The target is the gliding motility lipoprotein GldH from a Bacteroidota bacterium.

Target sequence: MKNLFLRTILIIVLLMGCNSDNIIHSYYSFPEQNWKRFDNPIIEIDINKPGIFYDMWIELDYDVSKTLDEFLITVIMSTPSGEIRSRNLTLDMATGDGKIRIILRKDFAFSEKGPCTFEIENRSQNIETKGLKRIGIVLEKSK

Starting nanobody, numbered sequentially along the chain: QVQLVESGGGLVQPGRSLRLSCAASGYINNIVIMAWYRQAPGKQRELVASIFSKGGTYYADSVKGRFTISRDNGKNTVYLQMNSLKPEDTAVYYCNVNRRNYWGQGTQVTVSS

The predicted pose of the binder on its target:
Amino acid sequence: MKNLFLRTILIIVLLMGCNSDNIIHSYYSFPEQNWKRFDNPIIEIDINKPGIFYDMWIELDYDVSKTLDEFLITVIMSTPSGEIRSRNLTLDMATGDGKIRIILRKDFAFSEKGPCTFEIENRSQNIETKGLKRIGIVLEKSK
Amino acid sequence: QVQLVESGGGLVQPGRSLRLSCAASGYINNIVIMAWYRQAPGKQRELVASIFSKGGTYYADSVKGRFTISRDNGKNTVYLQMNSLKPEDTAVYYCNVNRRNYWGQGTQVTVSS
């Protein structure tokens, strides 16, 4: 009974370890929780296999004690060879729970193996925005 | 501000080698990619090689096996070792940091007999 239970737990842990590639993420931490408008975050994600389909998300963590207006960002994705795709998104912090998770693209398959970069432009009118902790790219397999 | 200074260009005969270097000075909050581009007369600027902060590299097909990009640990300096140079490698070579963000003034490489 105990030995069978321990073997079952070990098998489950190994299977959970084999699923570690279902989610790929990388984050940029804002120095002093401050996004200076022209200091564009750039995030690297290494793609091991082309042709896998992902839902791509932007995640933003922010200080709930701050009053933050919504603002527009542009996300610029570059492949290792320099092919570029971009998309405009609105970050809306009005809900006040300290985290935003927004779809960037559904069912996207990378055509190149290797490091891809995501550059994030701040399209707000403000010179700087305080109270932003980190911004990230999250890839989740879409099946 | 940020300045990128290229060096190491020149006139060389086919089959010879050059090593380009680029030093970044000033404040850059987060360097993720350093790259070399080139532009020949009458042509569009093209990506030659990139090196990423995690160590990955990219090379254009026209330079694979002949060119090697590298960076100095602890310094914001990128190098391009160019071996077996051909006349079609003649161009102005530009240093680049973080894709569209920072560009050097360029250094001329001329490969001619």

All structures and effects on binding described here are computed predictions, not laboratory measurements.

The first mutant, N98Q in CDR3, is predicted to weaken binding greatly. In the starting nanobody, which serves as the parent, N98 rests against target I42, while the mutant has no reliable placement on the target. Glutamine keeps the amide and adds only a methylene, so this position may have little tolerance for extra length.

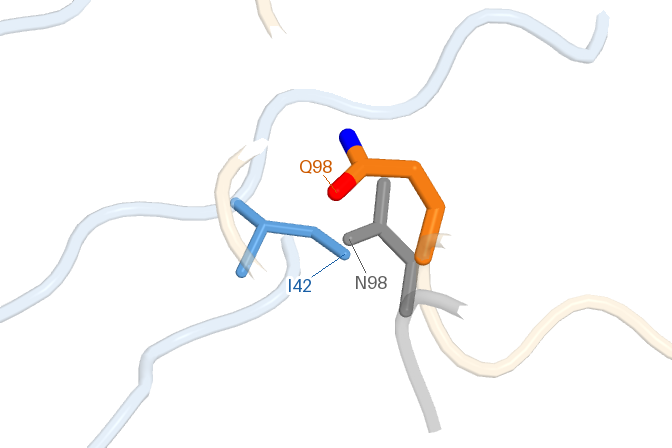
N98Q beside target I42, with the old side chain in gray, the new one in orange and the target in blue. Each close-up shows one of several predicted models, with close polar atoms joined by dashes; the description keeps to bonds found in a majority of the models.

With Y58G/R100Y, predicted binding weakens sharply. The parent's Y58, in CDR2, lies against target P80 and S81, and its R100, in CDR3, forms salt bridges with target E119 and E121. Glycine removes the ring and tyrosine removes the positive charge. Either loss could explain why the model finds no dependable complex.

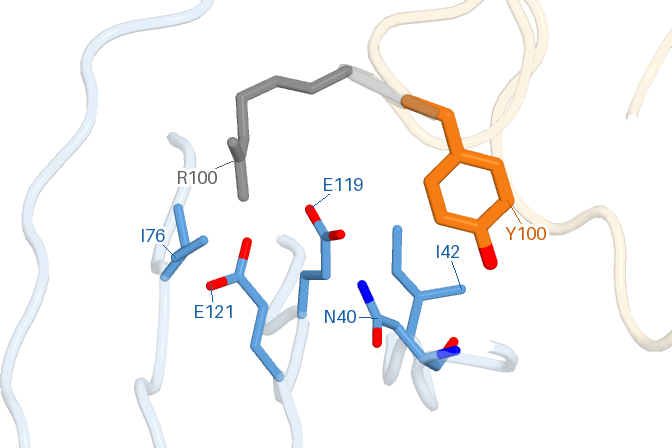
R100Y, laid onto the parent's pose, with target N40, I42, I76, E119 and E121.

I33V/N101L is predicted to strengthen binding. In CDR3, N101 only grazes target N40 and E119, whereas leucine packs against both, perhaps using the nonpolar parts of their side chains. In CDR1, the smaller valine trades a faint contact with target I42 for a faint one with T117. Position 101 shows the clearer change, but the mutations share the credit, and both pass into the new parent.

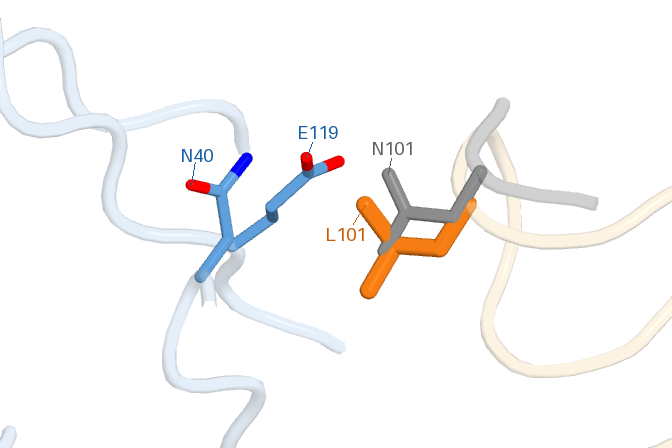
N101L with target N40 and E119.

The mutant Y58L/L101F brings a large predicted weakening of binding. It takes away the flat ring that meets target P80 and S81 and puts a bulkier side chain where leucine meets target N40 and E119. Both replacements are hydrophobic, so shape may matter here, though no trustworthy structure emerges to show which site is responsible.

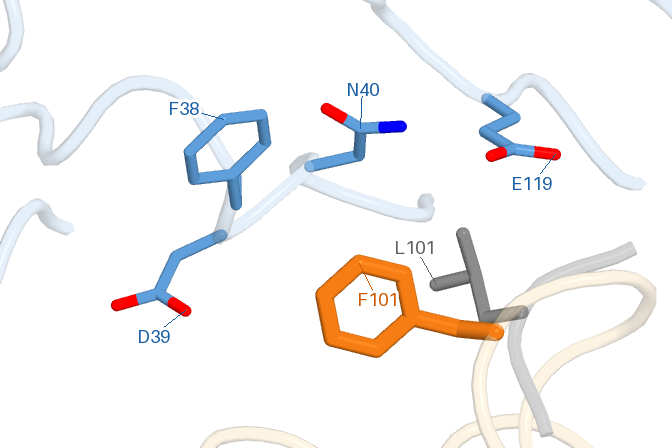
L101F with target F38, D39, N40 and E119.

K54G/R99S is predicted to weaken binding severely. The parent's K54 leans on target E44, while its R99 packs against target I42 and S78 and hydrogen bonds to T117 and the backbone of T79. Serine is probably too short to span these partners, and glycine leaves no side chain to meet E44. The mutant's binding geometry remains unresolved.

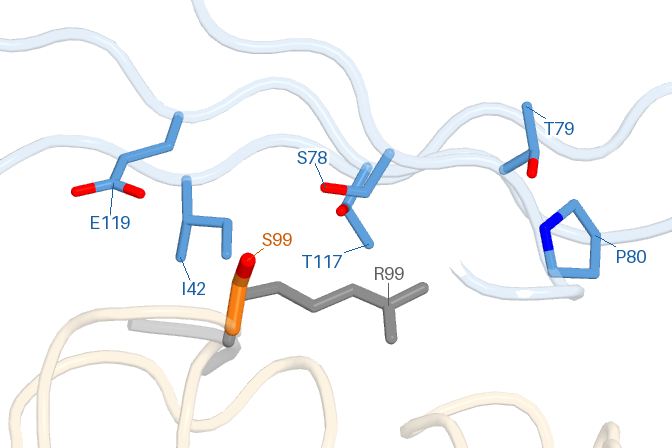
R99S with target I42, S78, T79, P80, T117 and E119.

R99P on its own also weakens predicted binding by a wide margin, with no credible docked arrangement. Proline cannot donate the hydrogen bonds that arginine makes to target T79 and T117, and it restricts the CDR3 backbone. This single mutation points to the importance of R99, although it cannot separate lost contacts from a distorted loop.

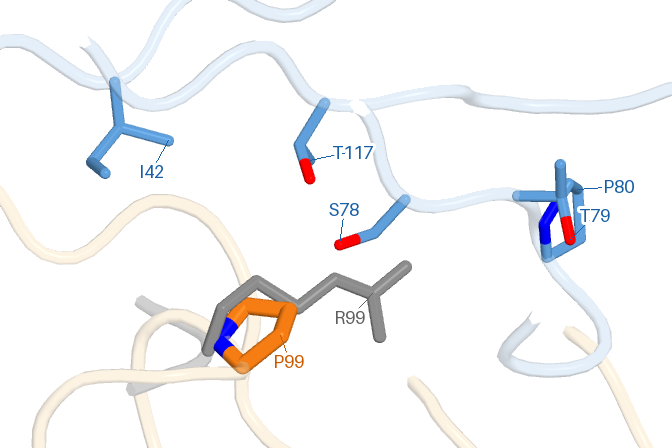
R99P with target I42, S78, T79, P80 and T117.

N29P/F52Y is predicted to leave binding essentially unchanged. Proline gives up the hydrogen bond from N29 to target Y28, and tyrosine covers the same target residues as phenylalanine: E44, P115 and T117. The binder's R99 also loses its packing on target I42 and its hydrogen bond to T117. These interactions may be dispensable, or their loss may be offset in a way the contacts do not reveal. Neither mutation is kept.

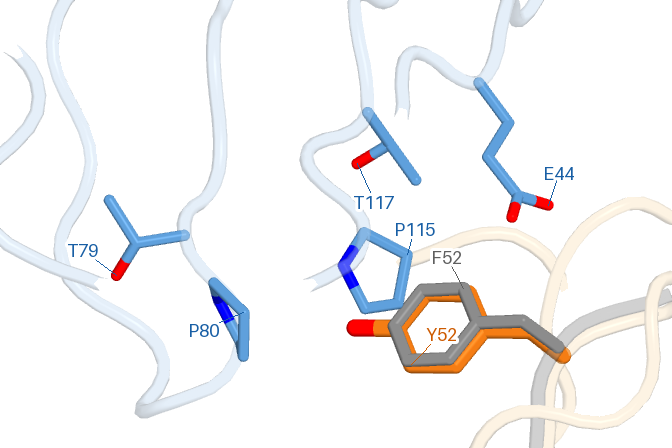
F52Y with target E44, T79, P80, P115 and T117.

For V33F/S53T, the prediction is much weaker binding. The parent's V33 lightly brushes target T117, and its S53 just reaches target E44. Enlarging them might seem a way to firm up those contacts, yet the model cannot settle on a complex. A light contact need not mean spare room, and the ring or the added methyl may crowd its surroundings.

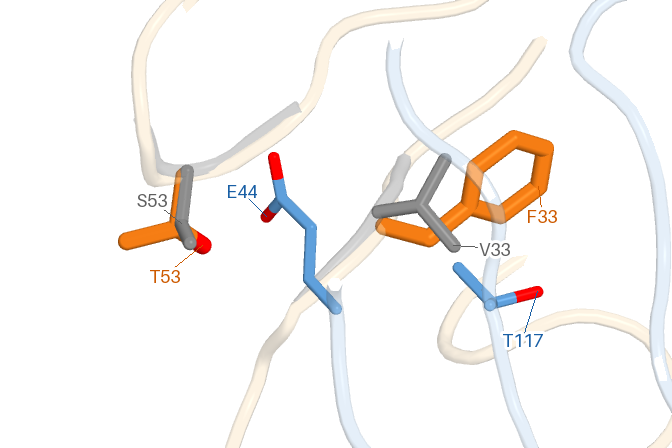
V33F and S53T with target E44 and T117.

V32I/Y58F is predicted to weaken binding. Isoleucine still packs against target I42 and E44, and phenylalanine still lies against target P80 and S81. Because the partners stay the same, the contacts do not explain the decline. Either the extra carbon at 32 or the missing hydroxyl at 58 could be the cause.

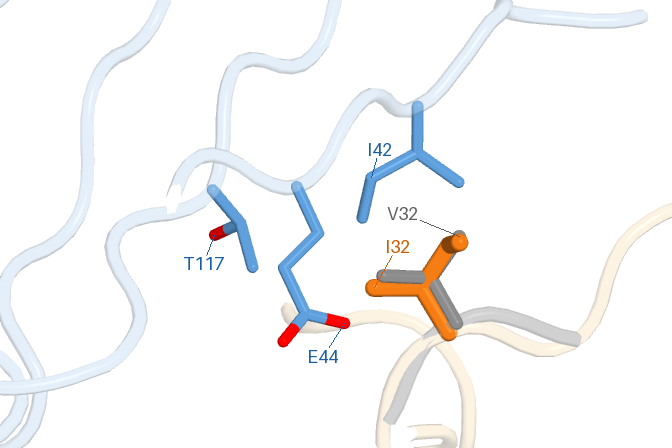
V32I with target I42, E44 and T117.

Predicted binding weakens with V33I/L101T. Restoring isoleucine moves the faint contact at 33 from target T117 back to I42, and threonine only skims target F38, N40 and E119, giving up leucine's closer packing. The binder's R99 gains packing on target E119, while its R100 gains packing on I76 and a backbone hydrogen bond to E119. New contacts evidently need not add up to a better design, and the parent keeps V33 and L101.

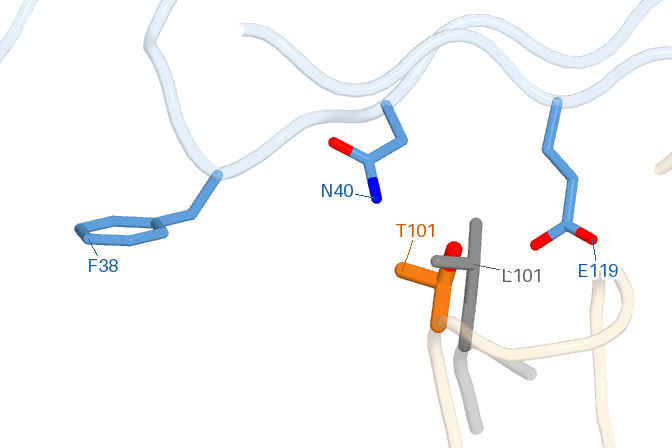
L101T with target F38, N40 and E119.

The single mutation F52L is predicted to strengthen binding greatly. Leucine keeps the contacts with target E44 and P115, leaves T117 and picks up D46. Around it, the binder's S53 and K54 form backbone hydrogen bonds to target E44, and its V33 now packs against T117. The smaller side chain probably lets CDR2 settle closer to the strand carrying E44. Although the binder's R99 loses its packing on target I42, and L101 its packing on N40, this mutant becomes the parent.

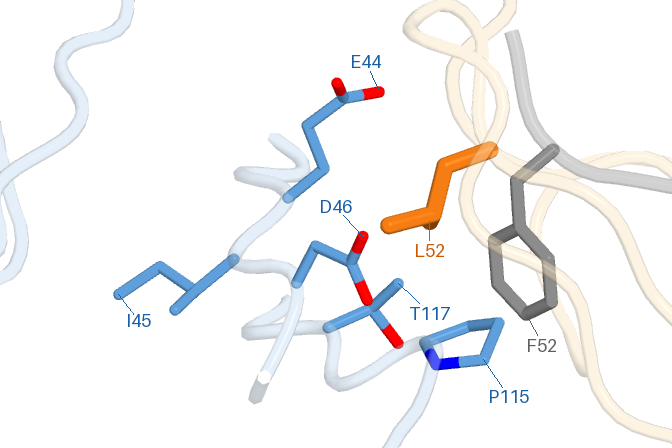
F52L with target E44, I45, D46, P115 and T117.

V32K/N98V is predicted to weaken binding substantially. Both of the parent's residues touch target I42, and V32 also touches E44. Lysine might appear a good partner for that glutamate, but it places a long, charged chain beside a hydrophobic residue, while valine removes the amide at 98. Without a dependable structure, neither effect can be singled out.

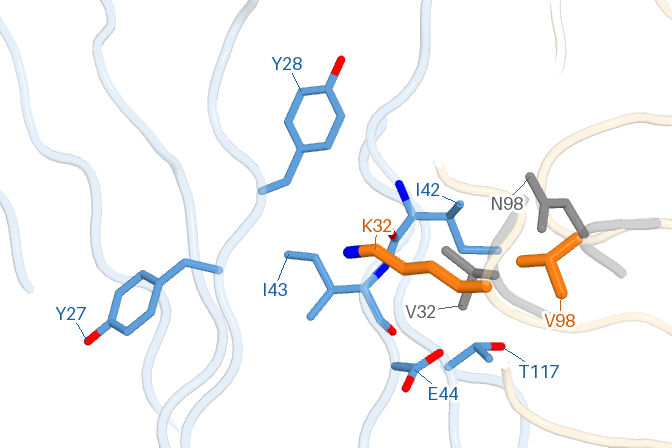
V32K/N98V, laid onto the parent's pose, with target Y27, Y28, I42, I43, E44 and T117.

Y58E/L101V likewise gives far weaker predicted binding, and the nanobody's position becomes uncertain. In this parent, Y58 packs against target P80, S81 and P115. Proline rings pair well with aromatic faces, which a charged glutamate is unlikely to imitate. L101 now makes only a glancing contact with target E119, but shortening it may contribute too.

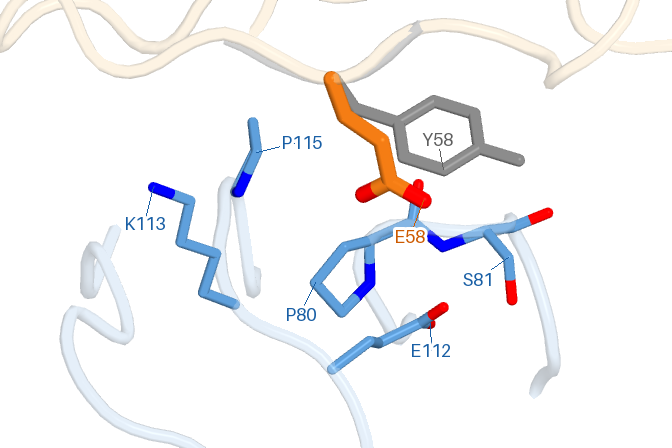
Y58E, laid onto the parent's pose, with target P80, S81, E112, K113 and P115.

A steep weakening of binding is predicted for V32H/Y58V. Histidine puts a polar ring where the parent's compact valine fits against target I42 and E44. Meanwhile, valine at 58 offers much less surface to target P80, S81 and P115 than tyrosine does. Either mismatch could account for the lack of a well-defined complex.

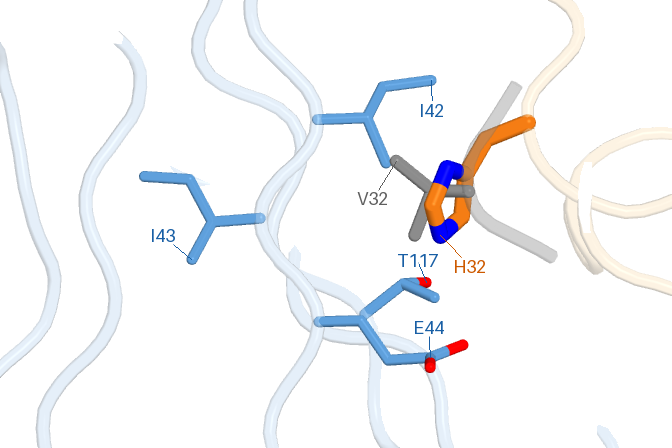
V32H with target I42, I43, E44 and T117.

N98V alone is predicted to weaken binding greatly, so V32K is not needed to explain the earlier double mutant. Valine looks like a natural partner for target I42, yet no convincing bound structure results. Taken with N98Q, this suggests that asparagine's particular length and polarity matter, perhaps in shaping CDR3. Its contact with I42 does not explain such sensitivity by itself.

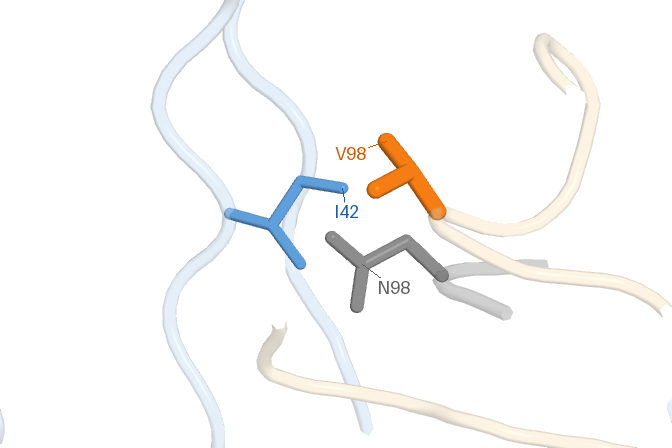
N98V with target I42.

L52H/R99S is predicted to weaken binding drastically, leaving the mode of binding undetermined. The parent's R99 now packs against target S78 and T117 and hydrogen bonds to T117 and the backbone of P115, a reach that serine lacks. Histidine also replaces the leucine beside target E44, D46 and P115 with a polar ring. The result fits the other R99 mutants, but either mutation may contribute.

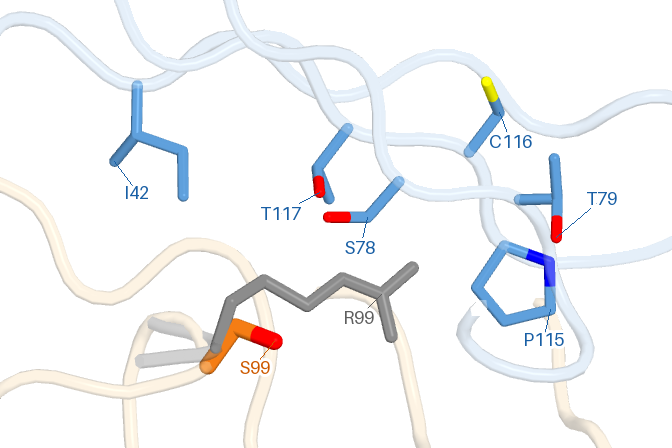
R99S, laid onto the parent's pose, with target I42, S78, T79, P115, C116 and T117.

With S50Q in CDR2, the model predicts much weaker binding. The parent's serine sits at the edge of contact with target P80 and P115, and the mutant cannot be placed with any assurance. The longer glutamine may not fit between the nanobody and these rigid prolines. The parent stays as it is.

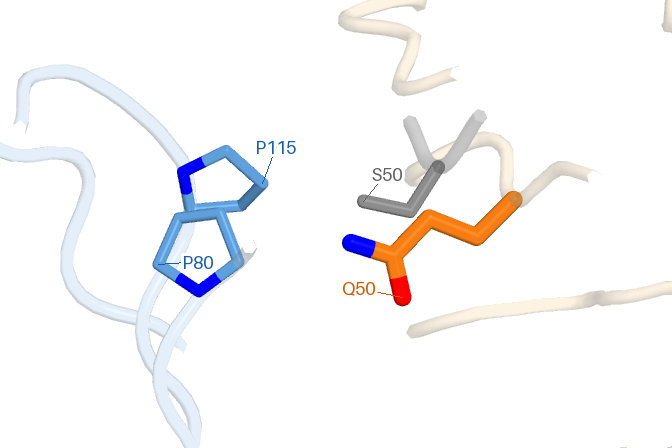
S50Q with target P80 and P115.

The best design overall is I33V/F52L/N101L. It is predicted to bind much more strongly than the starting nanobody, although its modelled interface is only moderately certain.

Final sequence: QVQLVESGGGLVQPGRSLRLSCAASGYINNIVVMAWYRQAPGKQRELVASILSKGGTYYADSVKGRFTISRDNGKNTVYLQMNSLKPEDTAVYYCNVNRRLYWGQGTQVTVSS

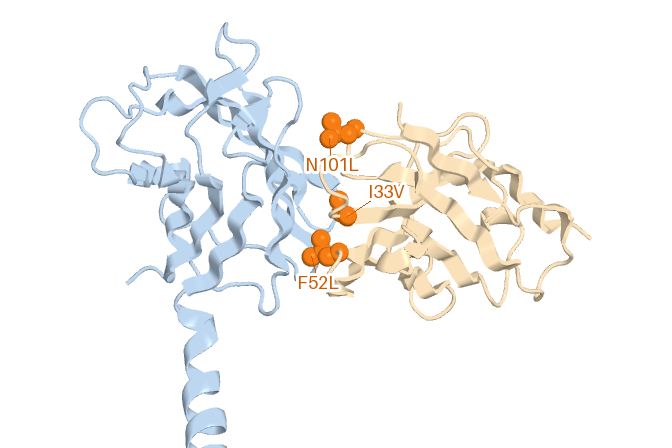
The final complex, with the target in pale blue, the nanobody in pale orange and the side chains at 33, 52 and 101 as orange spheres.

The predictions favor a nanobody that fits closely against the target strand carrying I42 and E44. Leucine at binder position 52 is the clearest gain over an aromatic ring, and it comes with backbone hydrogen bonds from S53 and K54 to target E44. Compact valines suit binder positions 32, against target I42 and E44, and 33, against T117. The binder's N30 adds packing on target Y28 and a hydrogen bond to the I42 backbone.

In CDR3, the predictions favor asparagine at 98 beside target I42, a long, hydrogen-bonding arginine at 99 reaching target S78, P115 and T117, and a positive arginine at 100 facing target E119 and E121. Tyrosine at binder position 58 suits the target's P80, S81 and P115, with framework L47 also touching S81. Leucine is favored at 101, although its contact ends up faint. The preferences at 32, 33, 58, 100 and 101 rest on double mutants and are less secure.

The changes to avoid are replacing N98 or R99, enlarging S50 and, more tentatively, adding bulk at 32 or 33, replacing Y58 or removing the charge at 100. On this target, the predictions favor close fit over larger side chains.